# Supplementary Note: Sequential Substitutions in a 67-Residue Minibinder Against a Cupin Domain Protein

## Target and binding site

The target is an (S)-ureidoglycine aminohydrolase cupin domain-containing protein from the fungus *Clonostachys*; the chain used may be one domain of it. Cupin domains are compact β-barrels.

Target sequence: MPIEYKQGGFANQSAELPQVAPNVRAFMKDSLSSRSKVPLTAGYFRLEKDKKQSIVYEFDEVKCFIEGECTISDEVGTKVTVHAGDIVLFNNGTTATFQCESDSSALAFYCVQRSRM

The site combines strand residues, among them M28, Q53, S54, I55, V56, G93 and T95, with loop residues V20 to V24, K51, K52, E58, F59 and the C-terminal stretch R114 to M117. It is chemically mixed: nonpolar patches at V20/A21, F59 and M117, positive charge at K51, K52 and R114, and negative charge at E58.

Starting binder sequence: EKVYNVTIIISDEMAQLVVYDDDDPDKVVTQYMLPSAENLRVEDNGDGTATVYVRVKGEIRRYRARV

Predicted starting complex, target first:
Amino acid sequence: MPIEYKQGGFANQSAELPQVAPNVRAFMKDSLSSRSKVPLTAGYFRLEKDKKQSIVYEFDEVKCFIEGECTISDEVGTKVTVHAGDIVLFNNGTTATFQCESDSSALAFYCVQRSRM
Amino acid sequence: EKVYNVTIIISDEMAQLVVYDDDDPDKVVTQYMLPSAENLRVEDNGDGTATVYVRVKGEIRRYRARV
């Protein structure tokens, strides 16, 4: 299919995102993926105010934050606080640590250079 | 040696490993999105734990995990 469409985006899918592990208040699901050998995969990531979350990136990823406030740091000491509308690039090889600062969850759209789960 | 909780999900083209410790309130929860199930190996230690090996960027990391 030339165009693939996912209706209801973050509003519907972010409420139904699965936890990344039991008792962990971080949630994600891949929604769409291109069919190339090196695909783009798009999805949503939600993080509640809880323990810090670290993601070890073996792929390039962009996150665009939709809701909430999140502090992000990397292994070389970079630290930023992001809000709705902000975009962050995670280069392949980055270890990024996330902490949700808002009482409501932080929500992001992501696009990543990997196959879907 | 610290003993962790782990969650592993494997699909046809990807694997996910999450490493955490429910008992540590200050613990960072670590997530790996891996290009293949071959990036993971699990060895049962026979004592209620297993050793998880994860290959990331050509390096091997290991975690002792509760079974």
């Amino acid at each position: 299919m030339p165009i693939e469409y996912k209706q209801g985006g973050f509003a519907n899918q972010s409420a139904e995102l699965p936890q990344v592990a039991p008792n962990v208040r971080a949630f994600m699901k891949d929604s769409l993926s291109s069919r190339s050998k090196v695909p783009l995969t798009a999805g949503y990531f939600r993080l509640e105010k809880d323990k810090k979350q670290s993601i070890v990136y073996e792929f390039d990823e962009v996150k665009c934050f939709i809701e909430g406030e999140c502090t992000i740091s990397d292994e070389v000491g970079t630290k930023v606080t992001v809000h709705a509308g902000d975009i962050v690039l995670f280069n392949n090889g980055t270890t990024a640590t996330f902490q949700c600062e808002s009482d409501s969850s932080a929500l992001a759209f992501y696009c990543v250079q990997r196959s879907r789960m | 040696e610290k003993v962790y909780n782990v969650t592993i999900i494997i699909s046809d083209e990807m694997a996910q490993l999450v490493v955490y410790d429910d008992d540590d309130p200050d613990k960072v929860v670590t997530q790996y999105m891996l290009p293949s199930a071959e990036n993971l190996r699990v060895e049962d230690n026979g004592d209620g734990t297993a050793t998880v090996y994860v290959r990331v960027k050509g390096e091997i990391r290991r975690y002792r995990a509760r079974v």

In the starting model, strand 3 of the binder paired with the target strand at K52, S54 and V56 through V29 and Q31. Strand 2 placed M14 and Q16 near M117, and V18 and Y20 near A21. The loop residue E13 met S115, while P35 and K57 lay close to E58, F59 and G93.

All structures, and every change in binding reported below, come from computation and not from experiment. Each step was compared with the parent sequence, the best design up to that point.

## Step 1: V29K

This substitution replaced the strand 3 valine V29 with lysine. Computed binding fell sharply, and the parent sequence was retained. V29 had rested against target residues V24, K51 and Q53, with its backbone paired to K52 and S54. No reliable pose was predicted for K29, so its own contacts cannot be described. A likely reason is charge: the new lysine would sit beside two target lysines, K51 and K52.

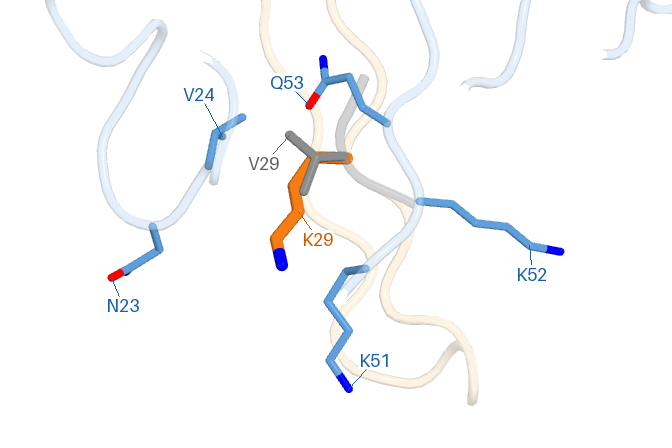
V29K on the binder, with the old side chain in gray, the new one in orange and target residues N23, V24, K51, K52 and Q53 in blue. These views use one predicted model apiece and draw its polar contacts as dashes; the text counts only contacts that most of the models share.

## Step 2: E13S

Here the loop glutamate E13 became serine. The variant scored below the parent sequence and was not kept. E13 had hydrogen-bonded to target S115 and packed against it. S13 instead hydrogen-bonded to the backbone of R116, and M14 lost its contact with S115 while V29 lost its contact with Q53. The shorter, uncharged side chain probably could not replace what glutamate offered at this end of the target.

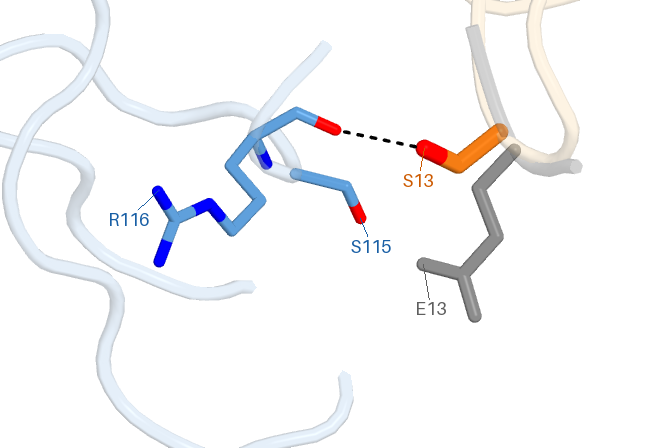
E13S on the binder, shown with target residues S115 and R116.

## Step 3: L34V

At the end of strand 3, L34 was changed to valine. The modelled interaction became much weaker, so leucine stayed. This is hard to read from the interface, because L34 made only marginal contact with target E58 and F59, and V34 gave no dependable pose to compare. The contacts do not account for so large a drop.

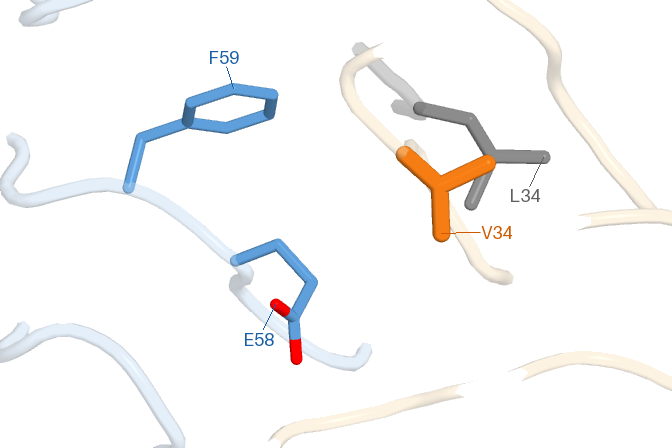
L34V on the binder, shown with target residues E58 and F59.

## Step 4: S11Q

Serine S11, on strand 1, was replaced by glutamine. Predicted affinity was lower, and the substitution was dropped. S11 had been only peripherally placed near target R116 and M117, whereas Q11 packed against M117. Elsewhere, binder Q31 gained a hydrogen bond to Q53 and V29 lost its packing there. On contacts alone the variant looks no poorer, so the decline remains unexplained.

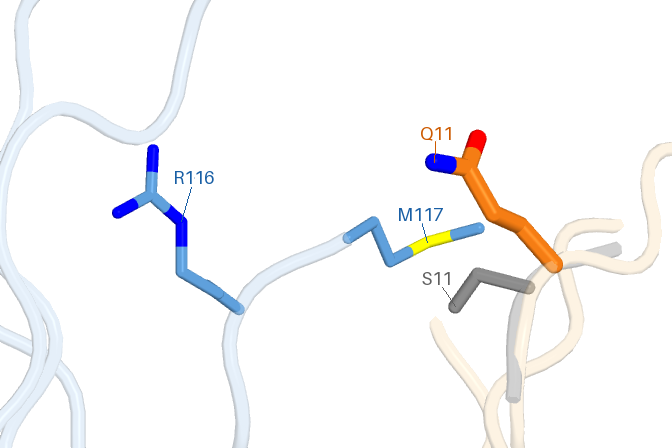
S11Q on the binder, shown with target residues R116 and M117.

## Step 5: A15M

The strand 2 alanine A15 was exchanged for methionine. The result scored far below the parent sequence, which remained unchanged. A15 had only a slight contact with target M117, and the model offered no trustworthy placement for M15. Size is the plausible issue: methionine is much bulkier than alanine, and the space here may not admit it.

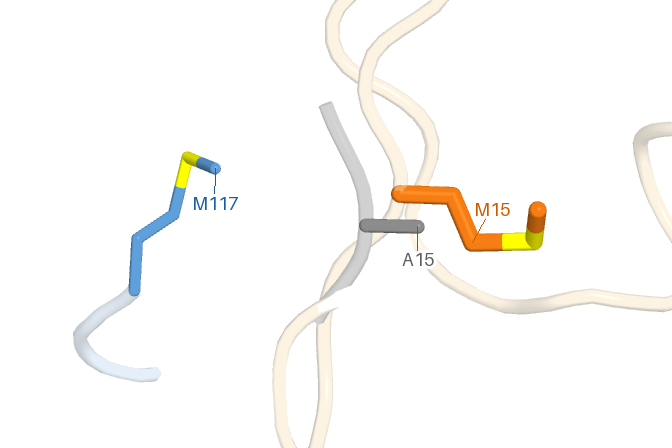
A15M on the binder, shown with target residue M117.

## Step 6: Y32I

On strand 3, tyrosine Y32 was turned into isoleucine. Computed binding dropped by a large margin, and Y32 was kept. The tyrosine had lain against target V56; with I32, the predicted complex was too uncertain to interpret. Isoleucine is also nonpolar, so the loss may reflect the missing aromatic ring more than any change in greasiness.

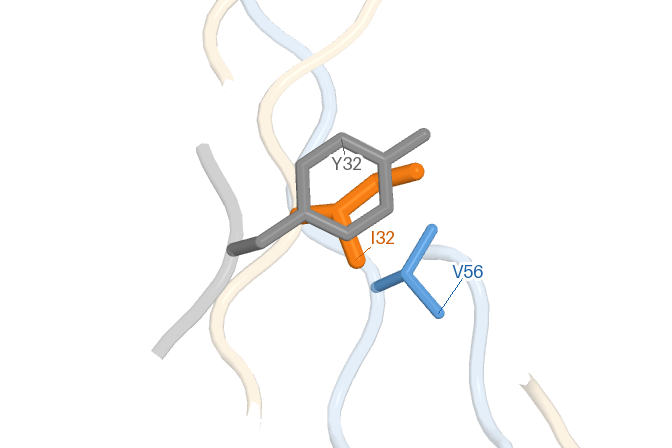
Y32I on the binder, shown with target residue V56.

## Step 7: S11N/Q16M/M33Q

Three substitutions were made together: S11N on strand 1, Q16M on strand 2 and M33Q on strand 3. The triple variant scored above the parent sequence and replaced it, carrying all three forward. N11 hydrogen-bonded to the backbone of target R116, which S11 had scarcely met. M16 kept the packing on M117 that Q16 had made. Q33 gave up the packing of M33 on M117 and hydrogen-bonded to R114. Some contacts disappeared, including M14 with F59 and S115, and V28 with S54. A polar side chain at 33 plausibly suits the charged R114, but the three effects were not separated.

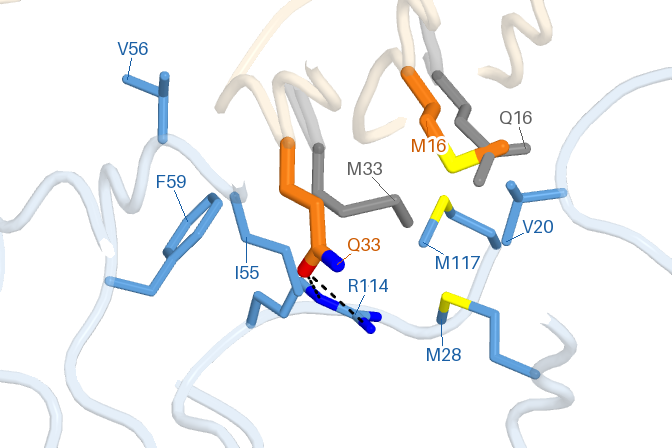
Q16M and M33Q on the binder, shown with target residues V20, M28, I55, V56, F59, R114 and M117.

## Step 8: P35Y/V56L/K57L

This step joined P35Y and K57L, both in loops, with V56L on strand 5. The modelled interaction was far weaker, and none of the three was retained. Y35 still packed on target E58 and F59 and added a backbone hydrogen bond to E58, while L56 packed on target V56 and E58. K57, however, had made a backbone hydrogen bond to E58 and a side-chain one to the backbone of G93; L57 kept only packing on G93. N11 also lost its hydrogen bond to R116. Leucine's inability to hydrogen-bond through its side chain may have contributed, though the combination does not isolate it.

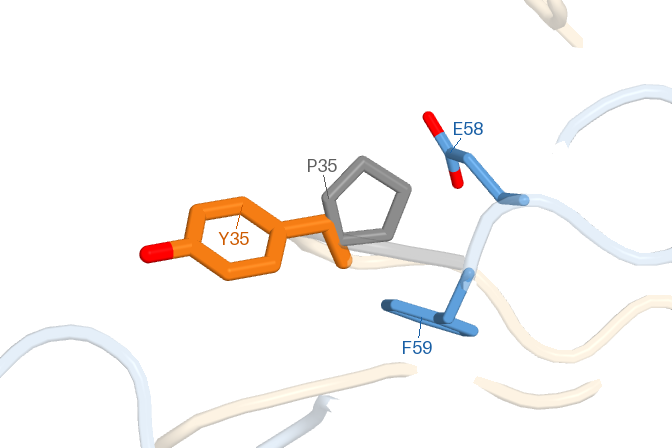
P35Y on the binder, shown with target residues E58 and F59.

## Step 9: E13I/M14F/R61E

The substitutions were E13I in a loop, M14F on strand 2 and R61E on strand 6. Together they sent computed binding down steeply, and the parent sequence stood. E13 had been hydrogen-bonded to target S115, M14 had packed on R114 and M117, and R61 had only grazed V56. The variant yielded no pose firm enough to show replacement contacts. Losing the polar, charged group at 13 is a possible cause, but the other two changes could equally be responsible.

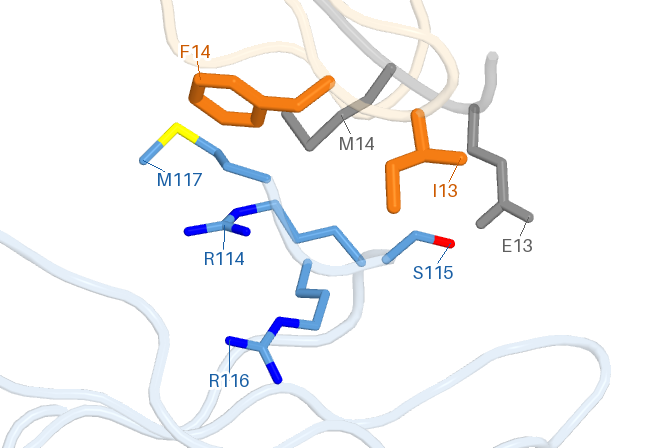
E13I and M14F on the binder, shown with target residues R114, S115, R116 and M117.

## Step 10: V29K in the updated parent

Lysine was placed at position 29 again, now alongside N11, M16 and Q33. Predicted affinity was again much lower, and V29 stayed. In this background V29 packed on target V24 and Q53 and kept its backbone pairing with K52 and S54. K29 once more lacked a credible pose. The repeat fits the earlier inference that added positive charge is unwelcome near K51 and K52.

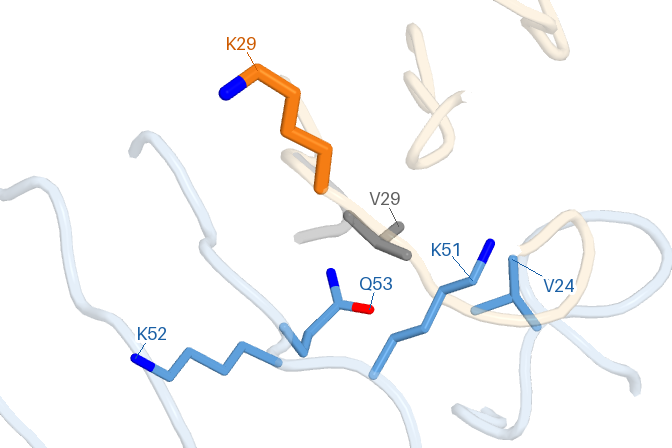
V29K on the binder, laid onto the earlier design's pose, with target residues V24, K51, K52 and Q53.

## Step 11: Y20F

The strand 2 tyrosine Y20 was changed to phenylalanine, which removes only the hydroxyl group. Computed binding was essentially unchanged, and the parent sequence kept its tyrosine. Both Y20 and F20 packed on target A21 and V24. The aromatic ring apparently supplies most of what matters here, with the hydroxyl adding little.

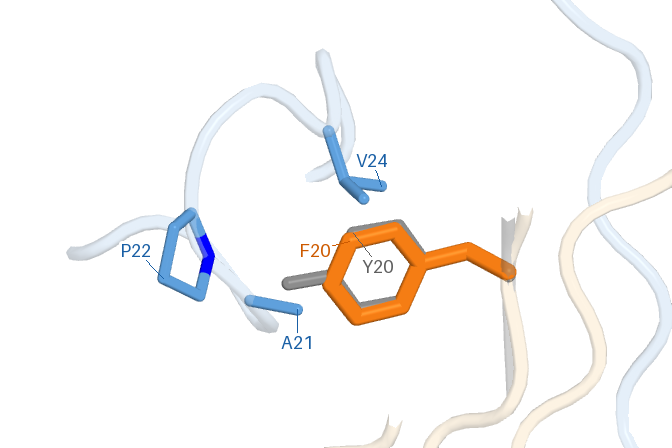
Y20F on the binder, shown with target residues A21, P22 and V24.

## Step 12: L34R

Position 34 was altered again, this time from leucine to arginine. The variant scored far below the parent sequence and was set aside. L34 still had only faint contact with target E58 and F59, and R34 produced no pose that could be relied on. Arginine might have been expected to suit the negative E58, yet no benefit appeared. As with valine, the direct contacts offer no explanation.

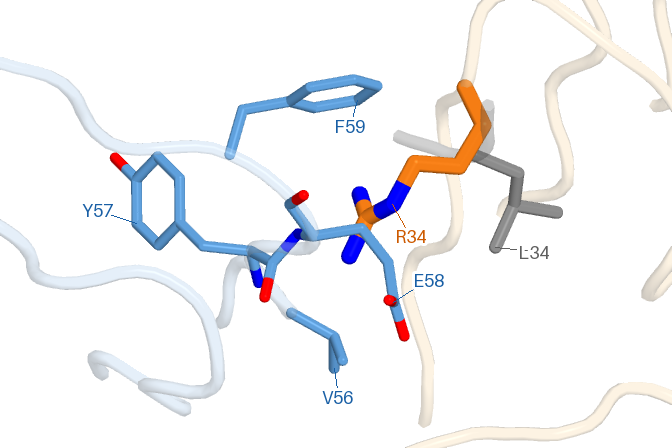
L34R on the binder, laid onto the earlier design's pose, with target residues V56, Y57, E58 and F59.

## Step 13: P35A

The loop proline P35 was replaced by alanine on its own. The modelled interaction weakened, and proline was kept. A35 still packed on target E58 and F59 and gained a backbone hydrogen bond to E58. Other changes were mixed: D26 formed a salt bridge with K52, while D22 lost its hydrogen bond to N23 and Y20 its packing on A21. Alanine's smaller nonpolar surface may matter, but the contacts do not settle the point.

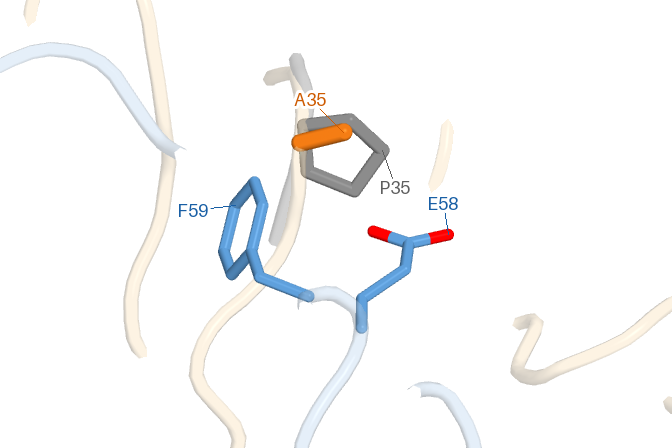
P35A on the binder, shown with target residues E58 and F59.

## Step 14: Y32Q

Tyrosine Y32 was next exchanged for glutamine. Computed binding went down severely, leaving Y32 in place. The parent tyrosine packed on target V56, and Q32 gave no pose worth interpreting. Like isoleucine before it, glutamine lacks an aromatic ring, which is the simplest inference covering both results.

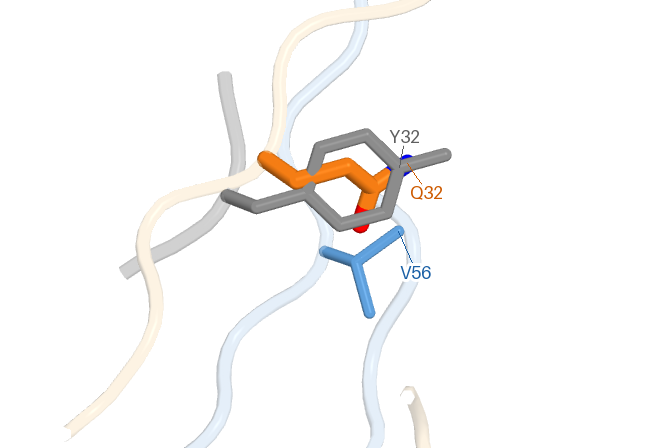
Y32Q on the binder, shown with target residue V56.

## Step 15: P35I/K57T/R61L

P35I and K57T, both in loops, were combined with R61L on strand 6. The combination scored far below the parent sequence, and all three were discarded. P35 had packed on target E58 and F59, K57 had hydrogen-bonded to E58 and G93, and R61 had hardly met V56. The new side chains could not be placed with confidence. Threonine is shorter than lysine and uncharged, so lost reach at 57 is one possible factor among three.

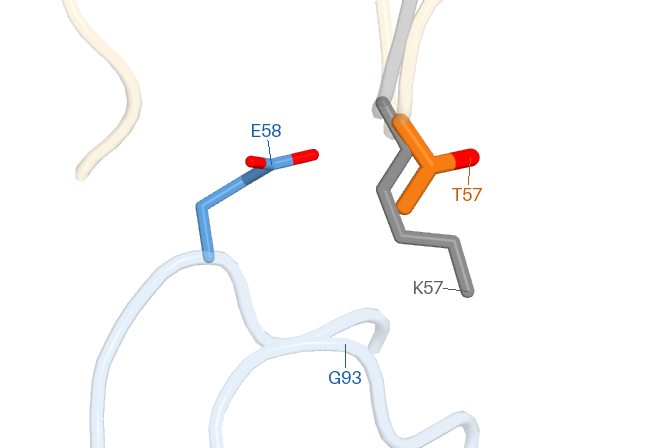
K57T on the binder, laid onto the earlier design's pose, with target residues E58 and G93.

## Step 16: V56T

On strand 5, the binder's V56 was changed to threonine. Predicted affinity was higher, and T56 entered the parent sequence. The valine had made only slight contact with target V56 and E58; T56 hydrogen-bonded to E58. Neighbouring K57 also gained packing on target V56 and a hydrogen bond to T95. A small polar side chain probably suits the charged E58 better than a purely nonpolar one.

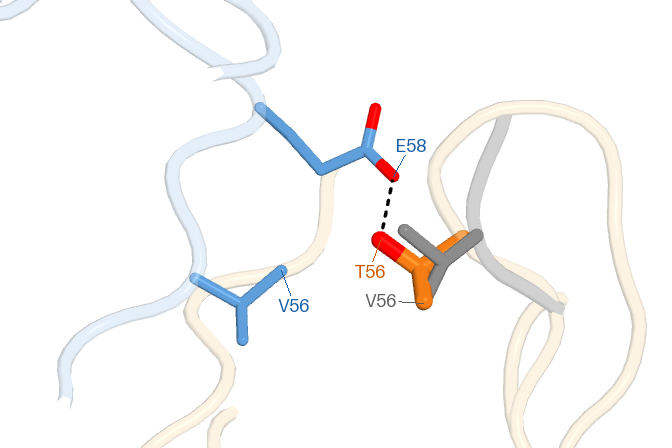
V56T on the binder, shown with target residues V56 and E58.

## Step 17: K27Q

The loop lysine K27 became glutamine. Computed binding went up, and Q27 was carried into the parent sequence. K27 had merely skirted target K51 and K52, whereas Q27 packed on K51. D22 lost its packing on N23. Removing a positive charge close to two target lysines is a reasonable explanation.

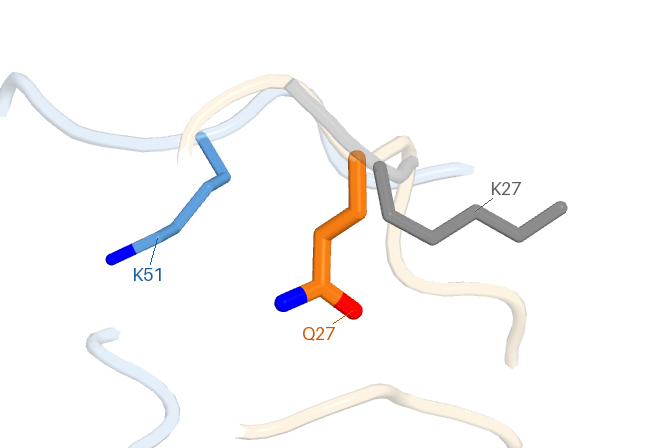
K27Q on the binder, shown with target residue K51.

## Final sequence

The best design overall carried S11N, Q16M, K27Q, M33Q and V56T, and its predicted affinity was far higher than that of the starting binder.

Final binder sequence: EKVYNVTIIINDEMAMLVVYDDDDPDQVVTQYQLPSAENLRVEDNGDGTATVYVRTKGEIRRYRARV

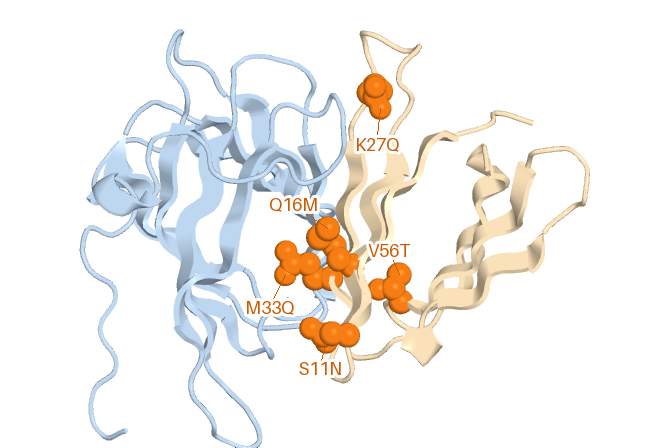
The whole final complex, with the target in pale blue, the binder in pale orange and the side chains that differ from the start as orange spheres.

## What this target wants from a binder

The predictions favor a strand 3 that pairs with the target strand at K52, S54 and V56 through V29 and Q31. Position 29 should stay nonpolar, since lysine failed in two backgrounds. Near K51 and K52 generally, extra positive charge is best avoided, and neutral glutamine at 27 was preferred to lysine. Position 32 calls for an aromatic residue against target V56, as neither isoleucine nor glutamine sufficed. At 20, tyrosine and phenylalanine served equally well beside A21 and V24.

Around the target's C-terminal end, the models favor glutamate at 13, facing S115. Asparagine at 11, methionine at 16 and glutamine at 33 are favored as a set, their separate contributions unknown; glutamine at 11 was poorer when tested alone. Alanine at 15 should remain small.

Near E58, threonine at 56 was favored. Lysine at 57 links to E58, G93 and T95 and seems worth keeping, although its replacements were tested only within combinations. Proline at 35 outperformed alanine, and designs with tyrosine or isoleucine there also fared badly, alongside other changes. Leucine at 34 is best left alone: both valine and arginine were strongly disfavored, for reasons its few contacts do not reveal.